# Side-chain preferences of a minibinder against a NUDIX hydrolase

The target was a NUDIX hydrolase from the Terrabacteria group, or possibly one domain of it. Its site combined glutamate-rich helical segments, a small patch of strand, and loops offering both nonpolar side chains and exposed backbone.

Target sequence: MDKHNALEAYNMILLCHAGRYLLLRRAGTKRFAPGRWTGLGGRVEEGEFADLHAAAFREVREETGIPAAEIADFTLRRALLQARPGESLTVLLYFTGTLGEPVQPLSSEGTLEWVTEGDLERLDIIENTRLVIPLLIEDVRRDPAGNEPVRVGAAHFRRDGELARIAWT

The 73-residue starting minibinder: MTEEELNAALNEDDEMLKKAGFSEFHRERIIKEARKKVKNTDFKDDEEQRKFVAELKEKVKEIIKKVEEMRAQ

The two are predicted to dock like this:
Amino acid sequence: MDKHNALEAYNMILLCHAGRYLLLRRAGTKRFAPGRWTGLGGRVEEGEFADLHAAAFREVREETGIPAAEIADFTLRRALLQARPGESLTVLLYFTGTLGEPVQPLSSEGTLEWVTEGDLERLDIIENTRLVIPLLIEDVRRDPAGNEPVRVGAAHFRRDGELARIAWT
Amino acid sequence: MTEEELNAALNEDDEMLKKAGFSEFHRERIIKEARKKVKNTDFKDDEEQRKFVAELKEKVKEIIKKVEEMRAQ
């Protein structure tokens, strides 16, 4: 079976409130990226490609319990295409949304924290998310209602497999 | 703990959240999660259950502190 034709899609959702952003710290016991920070999100499941917003709302509800009705201006902002050498093609779908209150649930798969833009420099954020979050913050500032078209990006990797840059449309 | 005692403890938590200015949705979300955690745990004895409920109250206080800090900035 030719695996370089397989496609995996993931979403990431950045919820915003008054200049703060909701991030998730992965538990130290997780196999992938233990203790590192990311946005909300997960795999786009089979059958969910017909409604990408619904898939993203599902992840938010599963991880925080926040229902879609509490989220304003829920917007797909960016789609990132990446294929590290030897890996399957991955599409990362980046959403933003706004809450009227900094909701803090009792439970999650990890620790949920509301952070400022300044905090981002000190957090050990998963590589792609580290580069895209500042862009999402600017997207929200520039276009809060989500009237601009989705930007598509292509990741460029160095020979050692490290992310060098992202070329956006 | 009796059902009445658990309800009284969770009502205390809800009143703390209300006094701290949390919205009805936010309070209901927190209290529902707290009740669910108690009901989904098999406690060895009454002492273990009461300790768990007290720990949930401390978590509620931490949530209040975090939200108040965010409001102040």

The binder faced the site mainly with its second and third helices. Each trial applied one or two swaps to the best design so far. All structures and binding outcomes described here were computed rather than measured.

## 1. I63L

Ile63, in the binder's third helix, lay against the target's Gln104 and Leu106. Relative to the starting design, I63L was predicted to strongly disfavor complex formation, and it was discarded. The variant could not be placed reliably on the target. Since leucine matches isoleucine in size and differs in branching, the position may depend on shape as well as hydrophobicity.

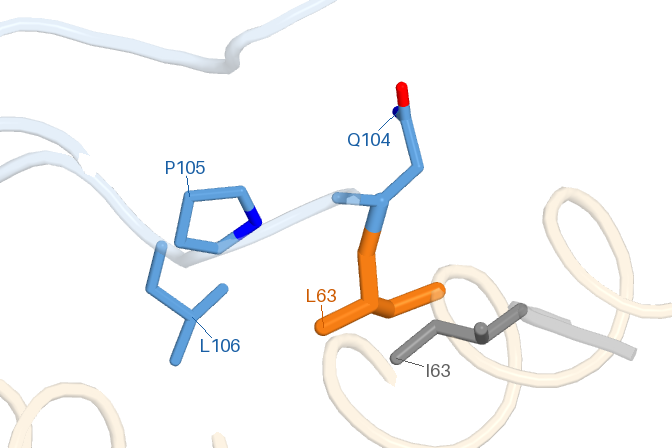
I63L is shown with the old side chain in gray, the new one in orange, and target residues Gln104, Pro105 and Leu106 in blue. The close-ups each come from a single predicted structure, whose polar contacts are dashed; some don't hold up in repeat predictions, and the text doesn't count them.

## 2. F25K

Phe25, in the binder's second helix, covered the target's Pro67, Glu70 and Val103. Of the starting design and the F25K variant, neither was predicted to be the better binder, so phenylalanine stayed. The lysine only grazed Glu70. Meanwhile, binder Arg29 exchanged its hydrogen bond to the target's Thr64 backbone for a salt bridge with Glu70, and binder Glu33 gained a hydrogen bond to target Ser107. These polar contacts may have offset the lost packing.

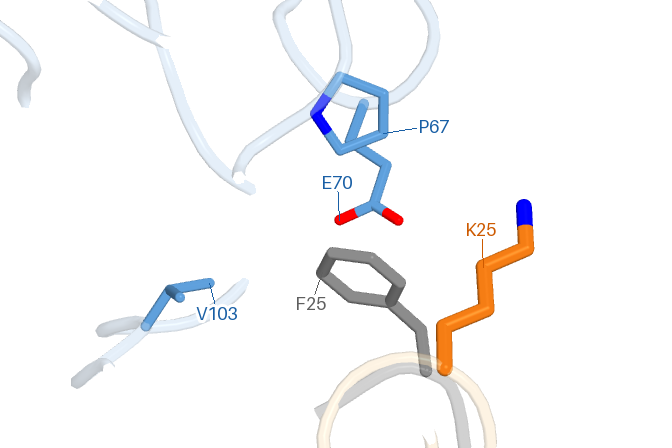
F25K is shown beside target residues Pro67, Glu70 and Val103.

## 3. H26N

His26, in the binder's second helix, rested on the target's Glu101 and Val103 and hydrogen-bonded to Glu101 and the Gln104 backbone. For binding to the target, H26N was predicted to be detrimental, and it was dropped. No dependable bound structure emerged. Asparagine can also form hydrogen bonds, but it may have lacked the reach and packing surface of the ring.

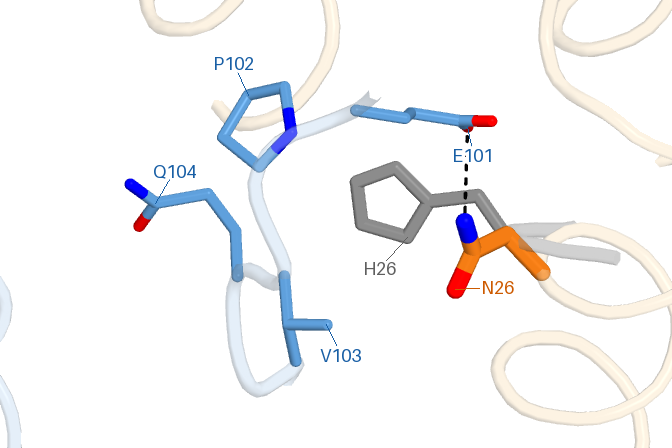
H26N is shown beside target residues Glu101 to Gln104.

## 4. S23K

Ser23, in the loop before the binder's second helix, hydrogen-bonded to the target's Glu101. The expected effect of S23K on affinity was beneficial, and the variant became the best design so far. The lysine lay against target Glu70 and formed a salt bridge with it. Elsewhere, binder Lys66 met target Gln104, and binder Arg71 paired with Glu101. A long, positive side chain probably suited this acidic surface better than a short hydroxyl-bearing one.

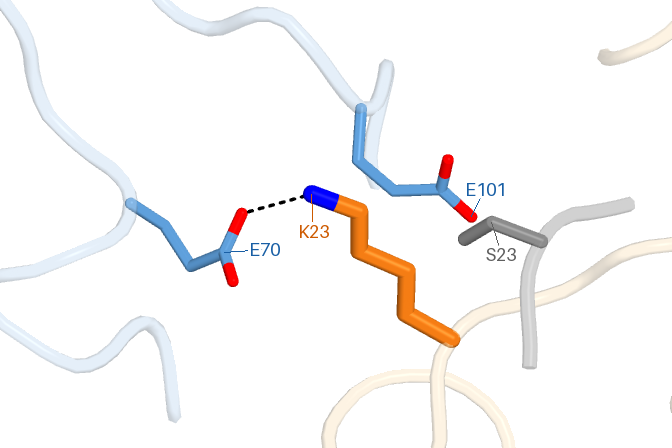
S23K is shown with the target's Glu70 and Glu101.

## 5. I63K

The binder's Ile63 still sat against the target's Gln104 and Leu106. With I63K, predicted binding became far worse, and isoleucine was retained. There was no trustworthy model of the complex to inspect, but a charge is costly to bury, and lysine, like leucine, lacks the branch near the backbone that may have let isoleucine fit.

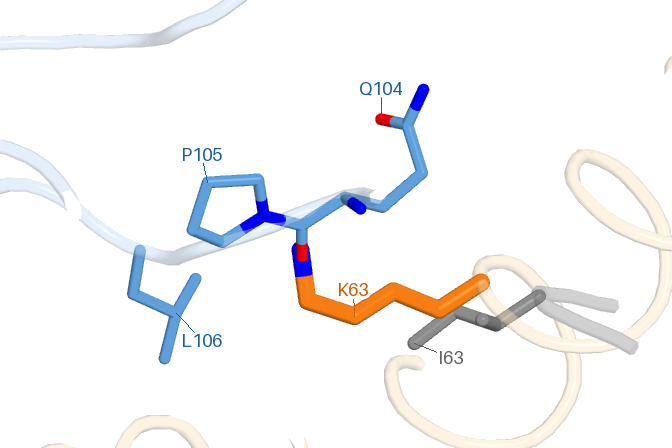
I63K is shown with the target's Gln104, Pro105 and Leu106.

## 6. V67K

Val67, in the binder's third helix, made only light contact with the target's Pro102 and Gln104. Relative to the best design so far, V67K was predicted to disfavor complex formation and was set aside. The lysine just brushed target Glu101, while binder Arg71 lost its salt bridge to that residue and binder Lys66 lost its own to target Glu113. New contacts with target Ser107 apparently did not compensate. The longer side chain may have disturbed its neighbors while contributing little itself.

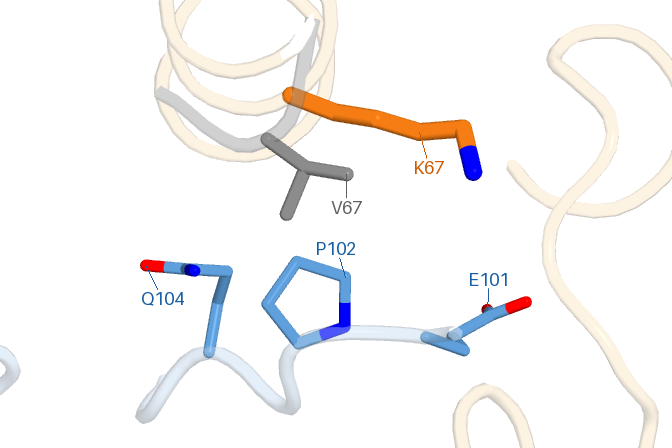
V67K is shown near target residues Glu101, Pro102 and Gln104.

## 7. H26F and Q73Y

Binder His26 touched the target's Val103 and hydrogen-bonded to its Gln104 backbone, while the binder's terminal Gln73 hydrogen-bonded to target Arg20. Of the best design so far and the variant with H26F and Q73Y, the former was by far the better predicted binder and was kept. The variant's placement was too uncertain to assign contacts. Phenylalanine cannot reproduce histidine's hydrogen bond, which may have mattered, but neither swap was tested alone.

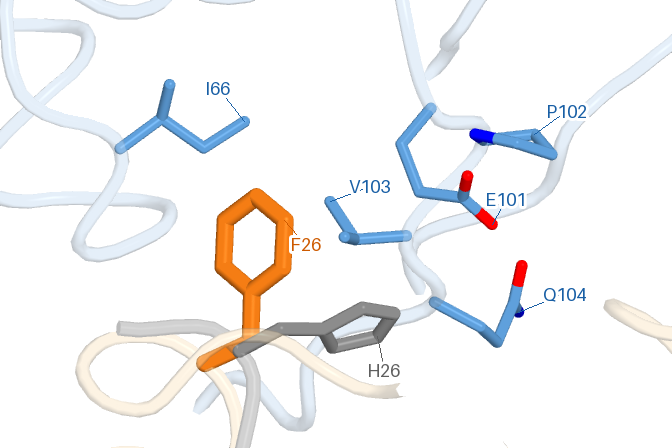
H26F is shown with target residues Ile66 and Glu101 to Gln104.

## 8. R29H

Arg29, in the binder's second helix, leaned on the target's Thr64 and hydrogen-bonded to its backbone. For binding, R29H was computed to be beneficial, and it was carried forward. The histidine nestled against target Thr64, Gly65 and Pro105 and hydrogen-bonded to the Gly65 backbone, while binder Ile30 gained contact with target Leu106. Glycine leaves the backbone accessible, and a compact, flat ring probably fitted that surface better than a long, flexible chain.

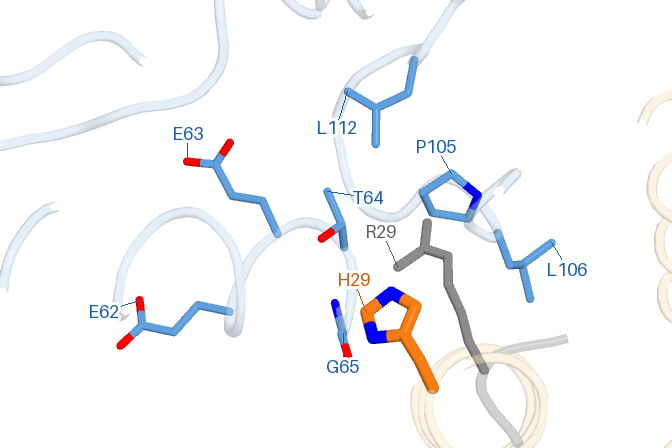
R29H is shown with target residues including Thr64, Gly65 and Pro105.

## 9. K23R and K37M

Binder Lys23 formed a salt bridge with the target's Glu70 and touched its Glu101. Lys37, in the binder's second helix, lay on target Leu106 and hydrogen-bonded to the adjacent Ser107 backbone. The joint effect of K23R and K37M on predicted affinity was beneficial, and both were adopted. Arg23 formed salt bridges with Glu70 and Glu101, Met37 packed against target Leu106 and Ser108, and binder Glu33 gained a hydrogen bond to the Ser108 backbone. Arginine's broad charged group can span neighboring carboxylates, and methionine offers leucine an uncharged partner, so either swap or both could account for the gain.

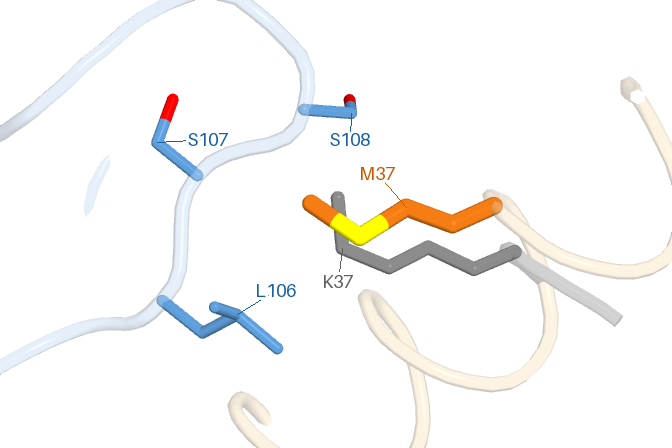
K37M is shown beside the target's Leu106, Ser107 and Ser108.

## 10. H29R

Binder His29 now lay on the target's Thr64 and Gly65 and hydrogen-bonded to the backbone of its Glu63 and Gly65. When H29R restored the arginine, predicted binding got worse, so histidine remained. The arginine kept the same packing partners and bonded to the backbone of target Arg61, Glu62 and Glu63. As in trial 8, the fit of a ring seemed to matter more than the hydrogen bonds arginine could make.

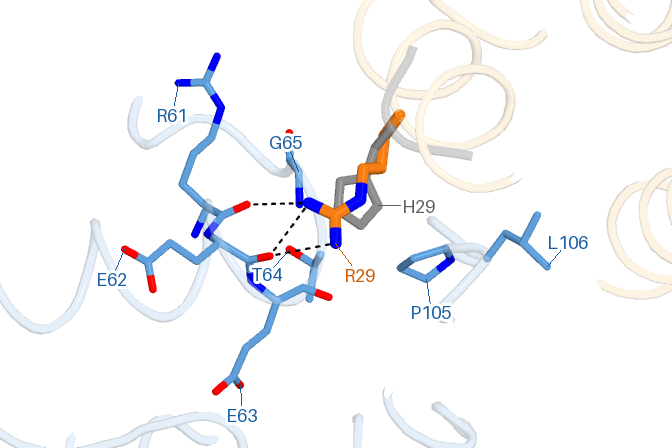
H29R is shown with target residues Arg61 to Gly65, Pro105 and Leu106.

## 11. M37I

Binder Met37 rested against the target's Leu106 and Ser108. Relative to the best design so far, M37I was predicted to leave complex formation essentially unaffected and was not adopted. Isoleucine reached the same residues, and binder Lys36 also touched Ser108. This position appeared to accept nonpolar side chains of different shapes.

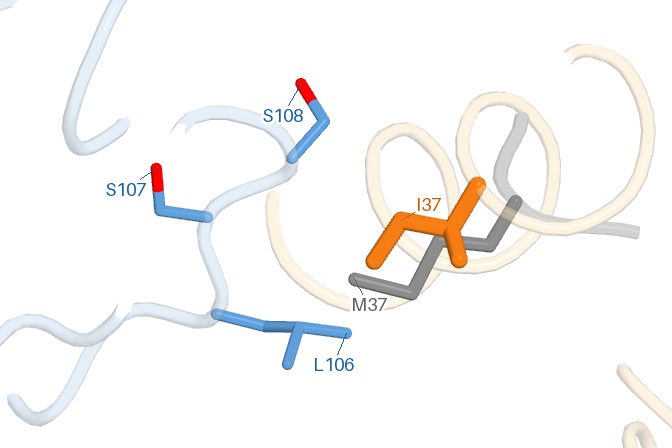
M37I is shown beside the target's Leu106, Ser107 and Ser108.

## 12. F25I and K66L

Binder Phe25 covered the target's Ile66, Pro67, Glu70 and Val103. Lys66, in the binder's third helix, touched target Gln104 and sat near the like charge of target Arg20. Between the best design so far and the variant with F25I and K66L, the prediction favored neither, and the design stayed unchanged. Ile25 met target Arg61 and Pro67, and Leu66 kept the Gln104 contact without the charge. However, binder Arg23 lost its salt bridge to target Glu101, and binder His26 left Gln104 for a hydrogen bond to Glu70. Gains and losses may have cancelled, or both swaps may have mattered little.

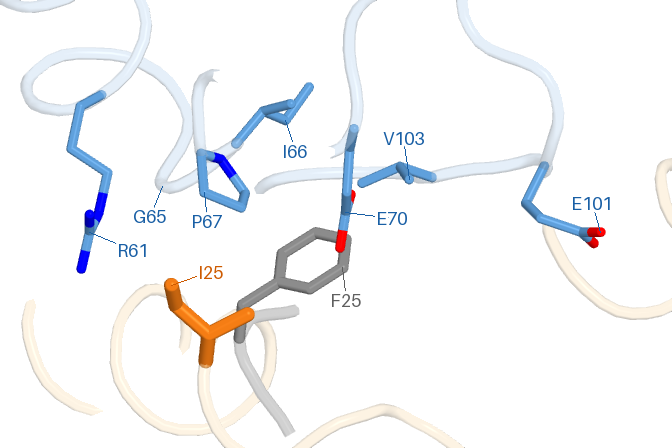
F25I is shown with target residues including Arg61, Pro67, Glu70 and Val103.

## 13. V67H

The binder's Val67 now packed against the target's Gln104. For modelled binding, V67H was detrimental, and valine was kept. Histidine touched the same residue, so the contacts did not explain the decline. Taken with V67K, the result suggested a preference for a small, nonpolar side chain.

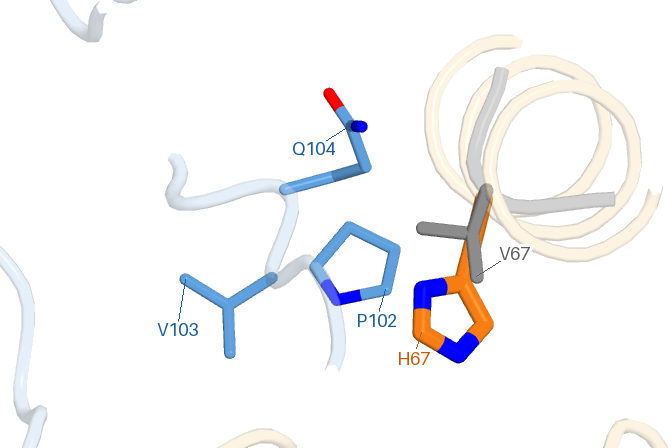
V67H is shown near the target's Pro102, Val103 and Gln104.

## 14. I30Q and M37H

Ile30 and Met37, in the binder's second helix, both touched the target's Leu106, and Met37 also reached its Ser108. The expected effect of I30Q with M37H on affinity was strongly detrimental, and the pair was rejected. Gln30 lay against target Pro105 and Leu106 and hydrogen-bonded to the target backbone at Gln104 and Leu106, whereas His37 made no lasting contact. Lost packing at position 37 or the cost of burying an amide at position 30 could have been responsible, but the trial did not separate them.

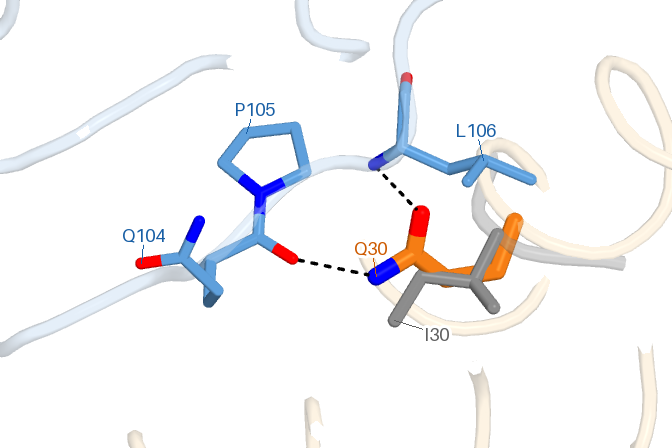
I30Q is shown with target residues Gln104, Pro105 and Leu106.

## 15. M70F

Met70, late in the binder's third helix, lay against the target's Pro102 and Trp114. With M70F, computed binding got worse, and methionine was retained. The ring kept those partners and added target His17 and Arg20, but binder Arg71 lost contact with Pro102, and binder Glu33 lost its hydrogen bond to the target's Ser108 backbone. A rigid ring may have shifted the binder where flexible methionine could adapt.

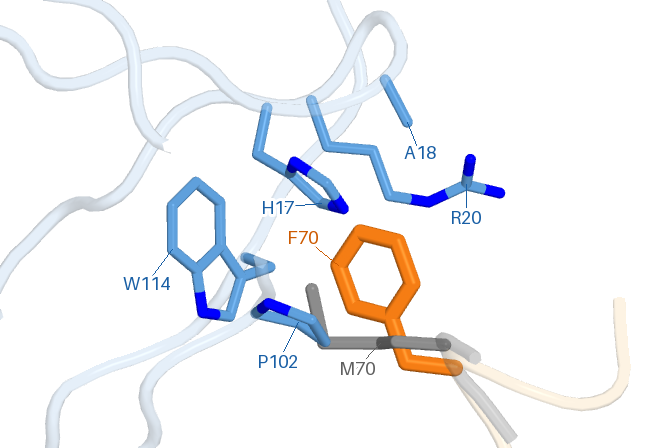
M70F is shown with target residues including His17, Arg20, Pro102 and Trp114.

## 16. H29F

Binder His29 sat on the target's Thr64 and Gly65, with hydrogen bonds to the target backbone at Glu63 and Gly65. Relative to the best design so far, H29F left predicted complex formation about the same, and histidine stayed. Phenylalanine spread across target residues Glu62 to Gly65 and Pro105. Broader packing apparently made up for the missing hydrogen bonds, consistent with a preference for a ring here.

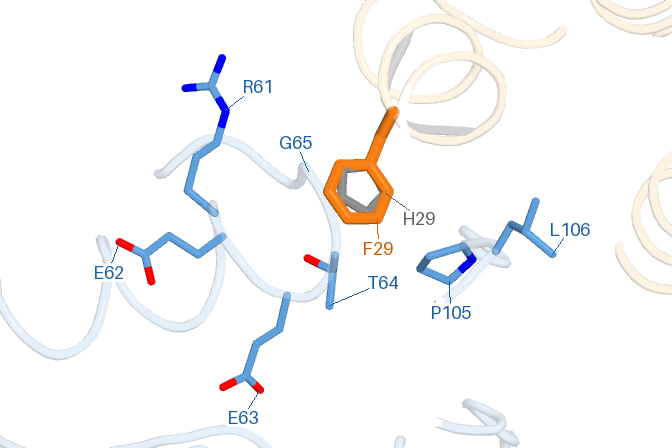
H29F is shown with target residues Arg61 to Gly65, Pro105 and Leu106.

## 17. K44E

Lys44, in a binder loop, had no persistent contact with the target. Neither the best design so far nor the K44E variant was predicted to bind better, and the swap was not kept. The glutamate also stayed clear of the target, which probably explained why reversing the charge mattered so little.

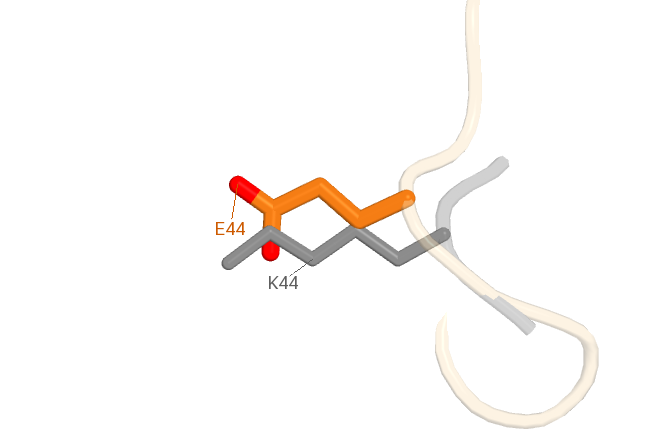
K44E is shown with no target residue near enough to be drawn.

## 18. I30S

The binder's Ile30 rested on the target's Leu106. For binding, I30S was predicted to be neutral, and isoleucine remained. Serine still touched Leu106 and hydrogen-bonded to its backbone. Binder His26 and His29 gained contact with target Pro105, while binder Lys66 and Val67 lost contact with target Gln104. The new interactions may have balanced the smaller nonpolar surface, so polarity alone did not seem to be penalized here.

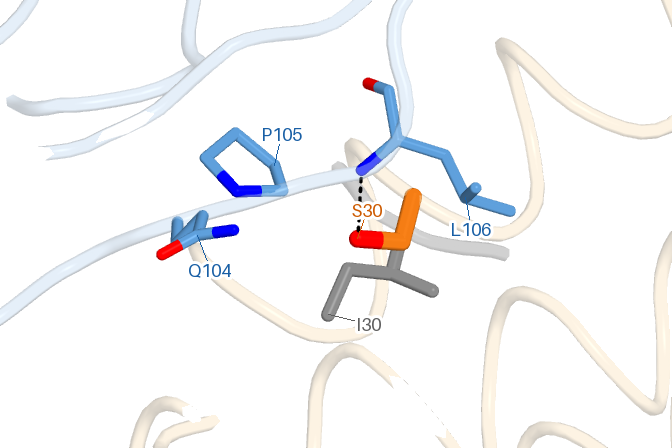
I30S is shown with target residues Gln104, Pro105 and Leu106.

## The best design and what the target favors

The best design overall came from trial 9 and differed from the start by S23R, R29H and K37M. It was predicted to bind far better than the starting design, and its interface was modelled with confidence.

Final sequence: MTEEELNAALNEDDEMLKKAGFREFHREHIIKEARKMVKNTDFKDDEEQRKFVAELKEKVKEIIKKVEEMRAQ

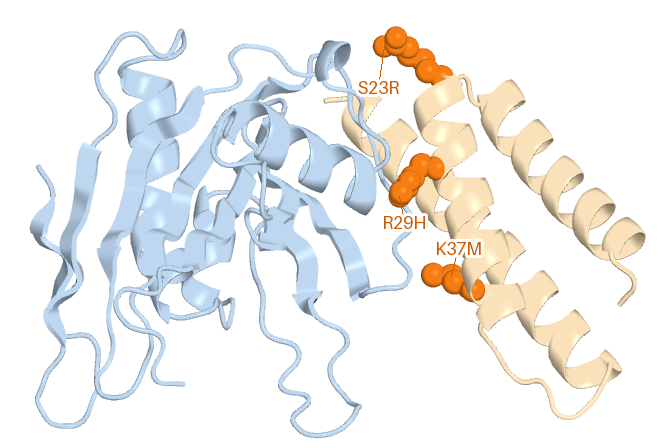
The final complex is shown with the target in pale blue, the binder in pale orange, and side chains that differ from the start as orange spheres.

The predictions favored a binder with a long, positive side chain at position 23, facing the target's Glu70 and Glu101, and a ring, histidine or phenylalanine, at position 29 over the target's Thr64 and Gly65. Around the target's Gln104 and Leu106, they favored binder His26 for backbone hydrogen bonding, Ile63 for close packing and a small Val67. Methionine and isoleucine served about equally at binder position 37, although their advantage over lysine was never isolated, and methionine was preferred at position 70 against the target's Pro102 and Trp114.

Binder positions 25, 30 and 44 tolerated lysine, serine and glutamate, respectively. The predictions argued most strongly against leucine or lysine at position 63 and against the pairs H26F with Q73Y and I30Q with M37H. They also disfavored asparagine at 26, arginine at 29, lysine or histidine at 67, and phenylalanine at 70, even though that ring touched more of the target.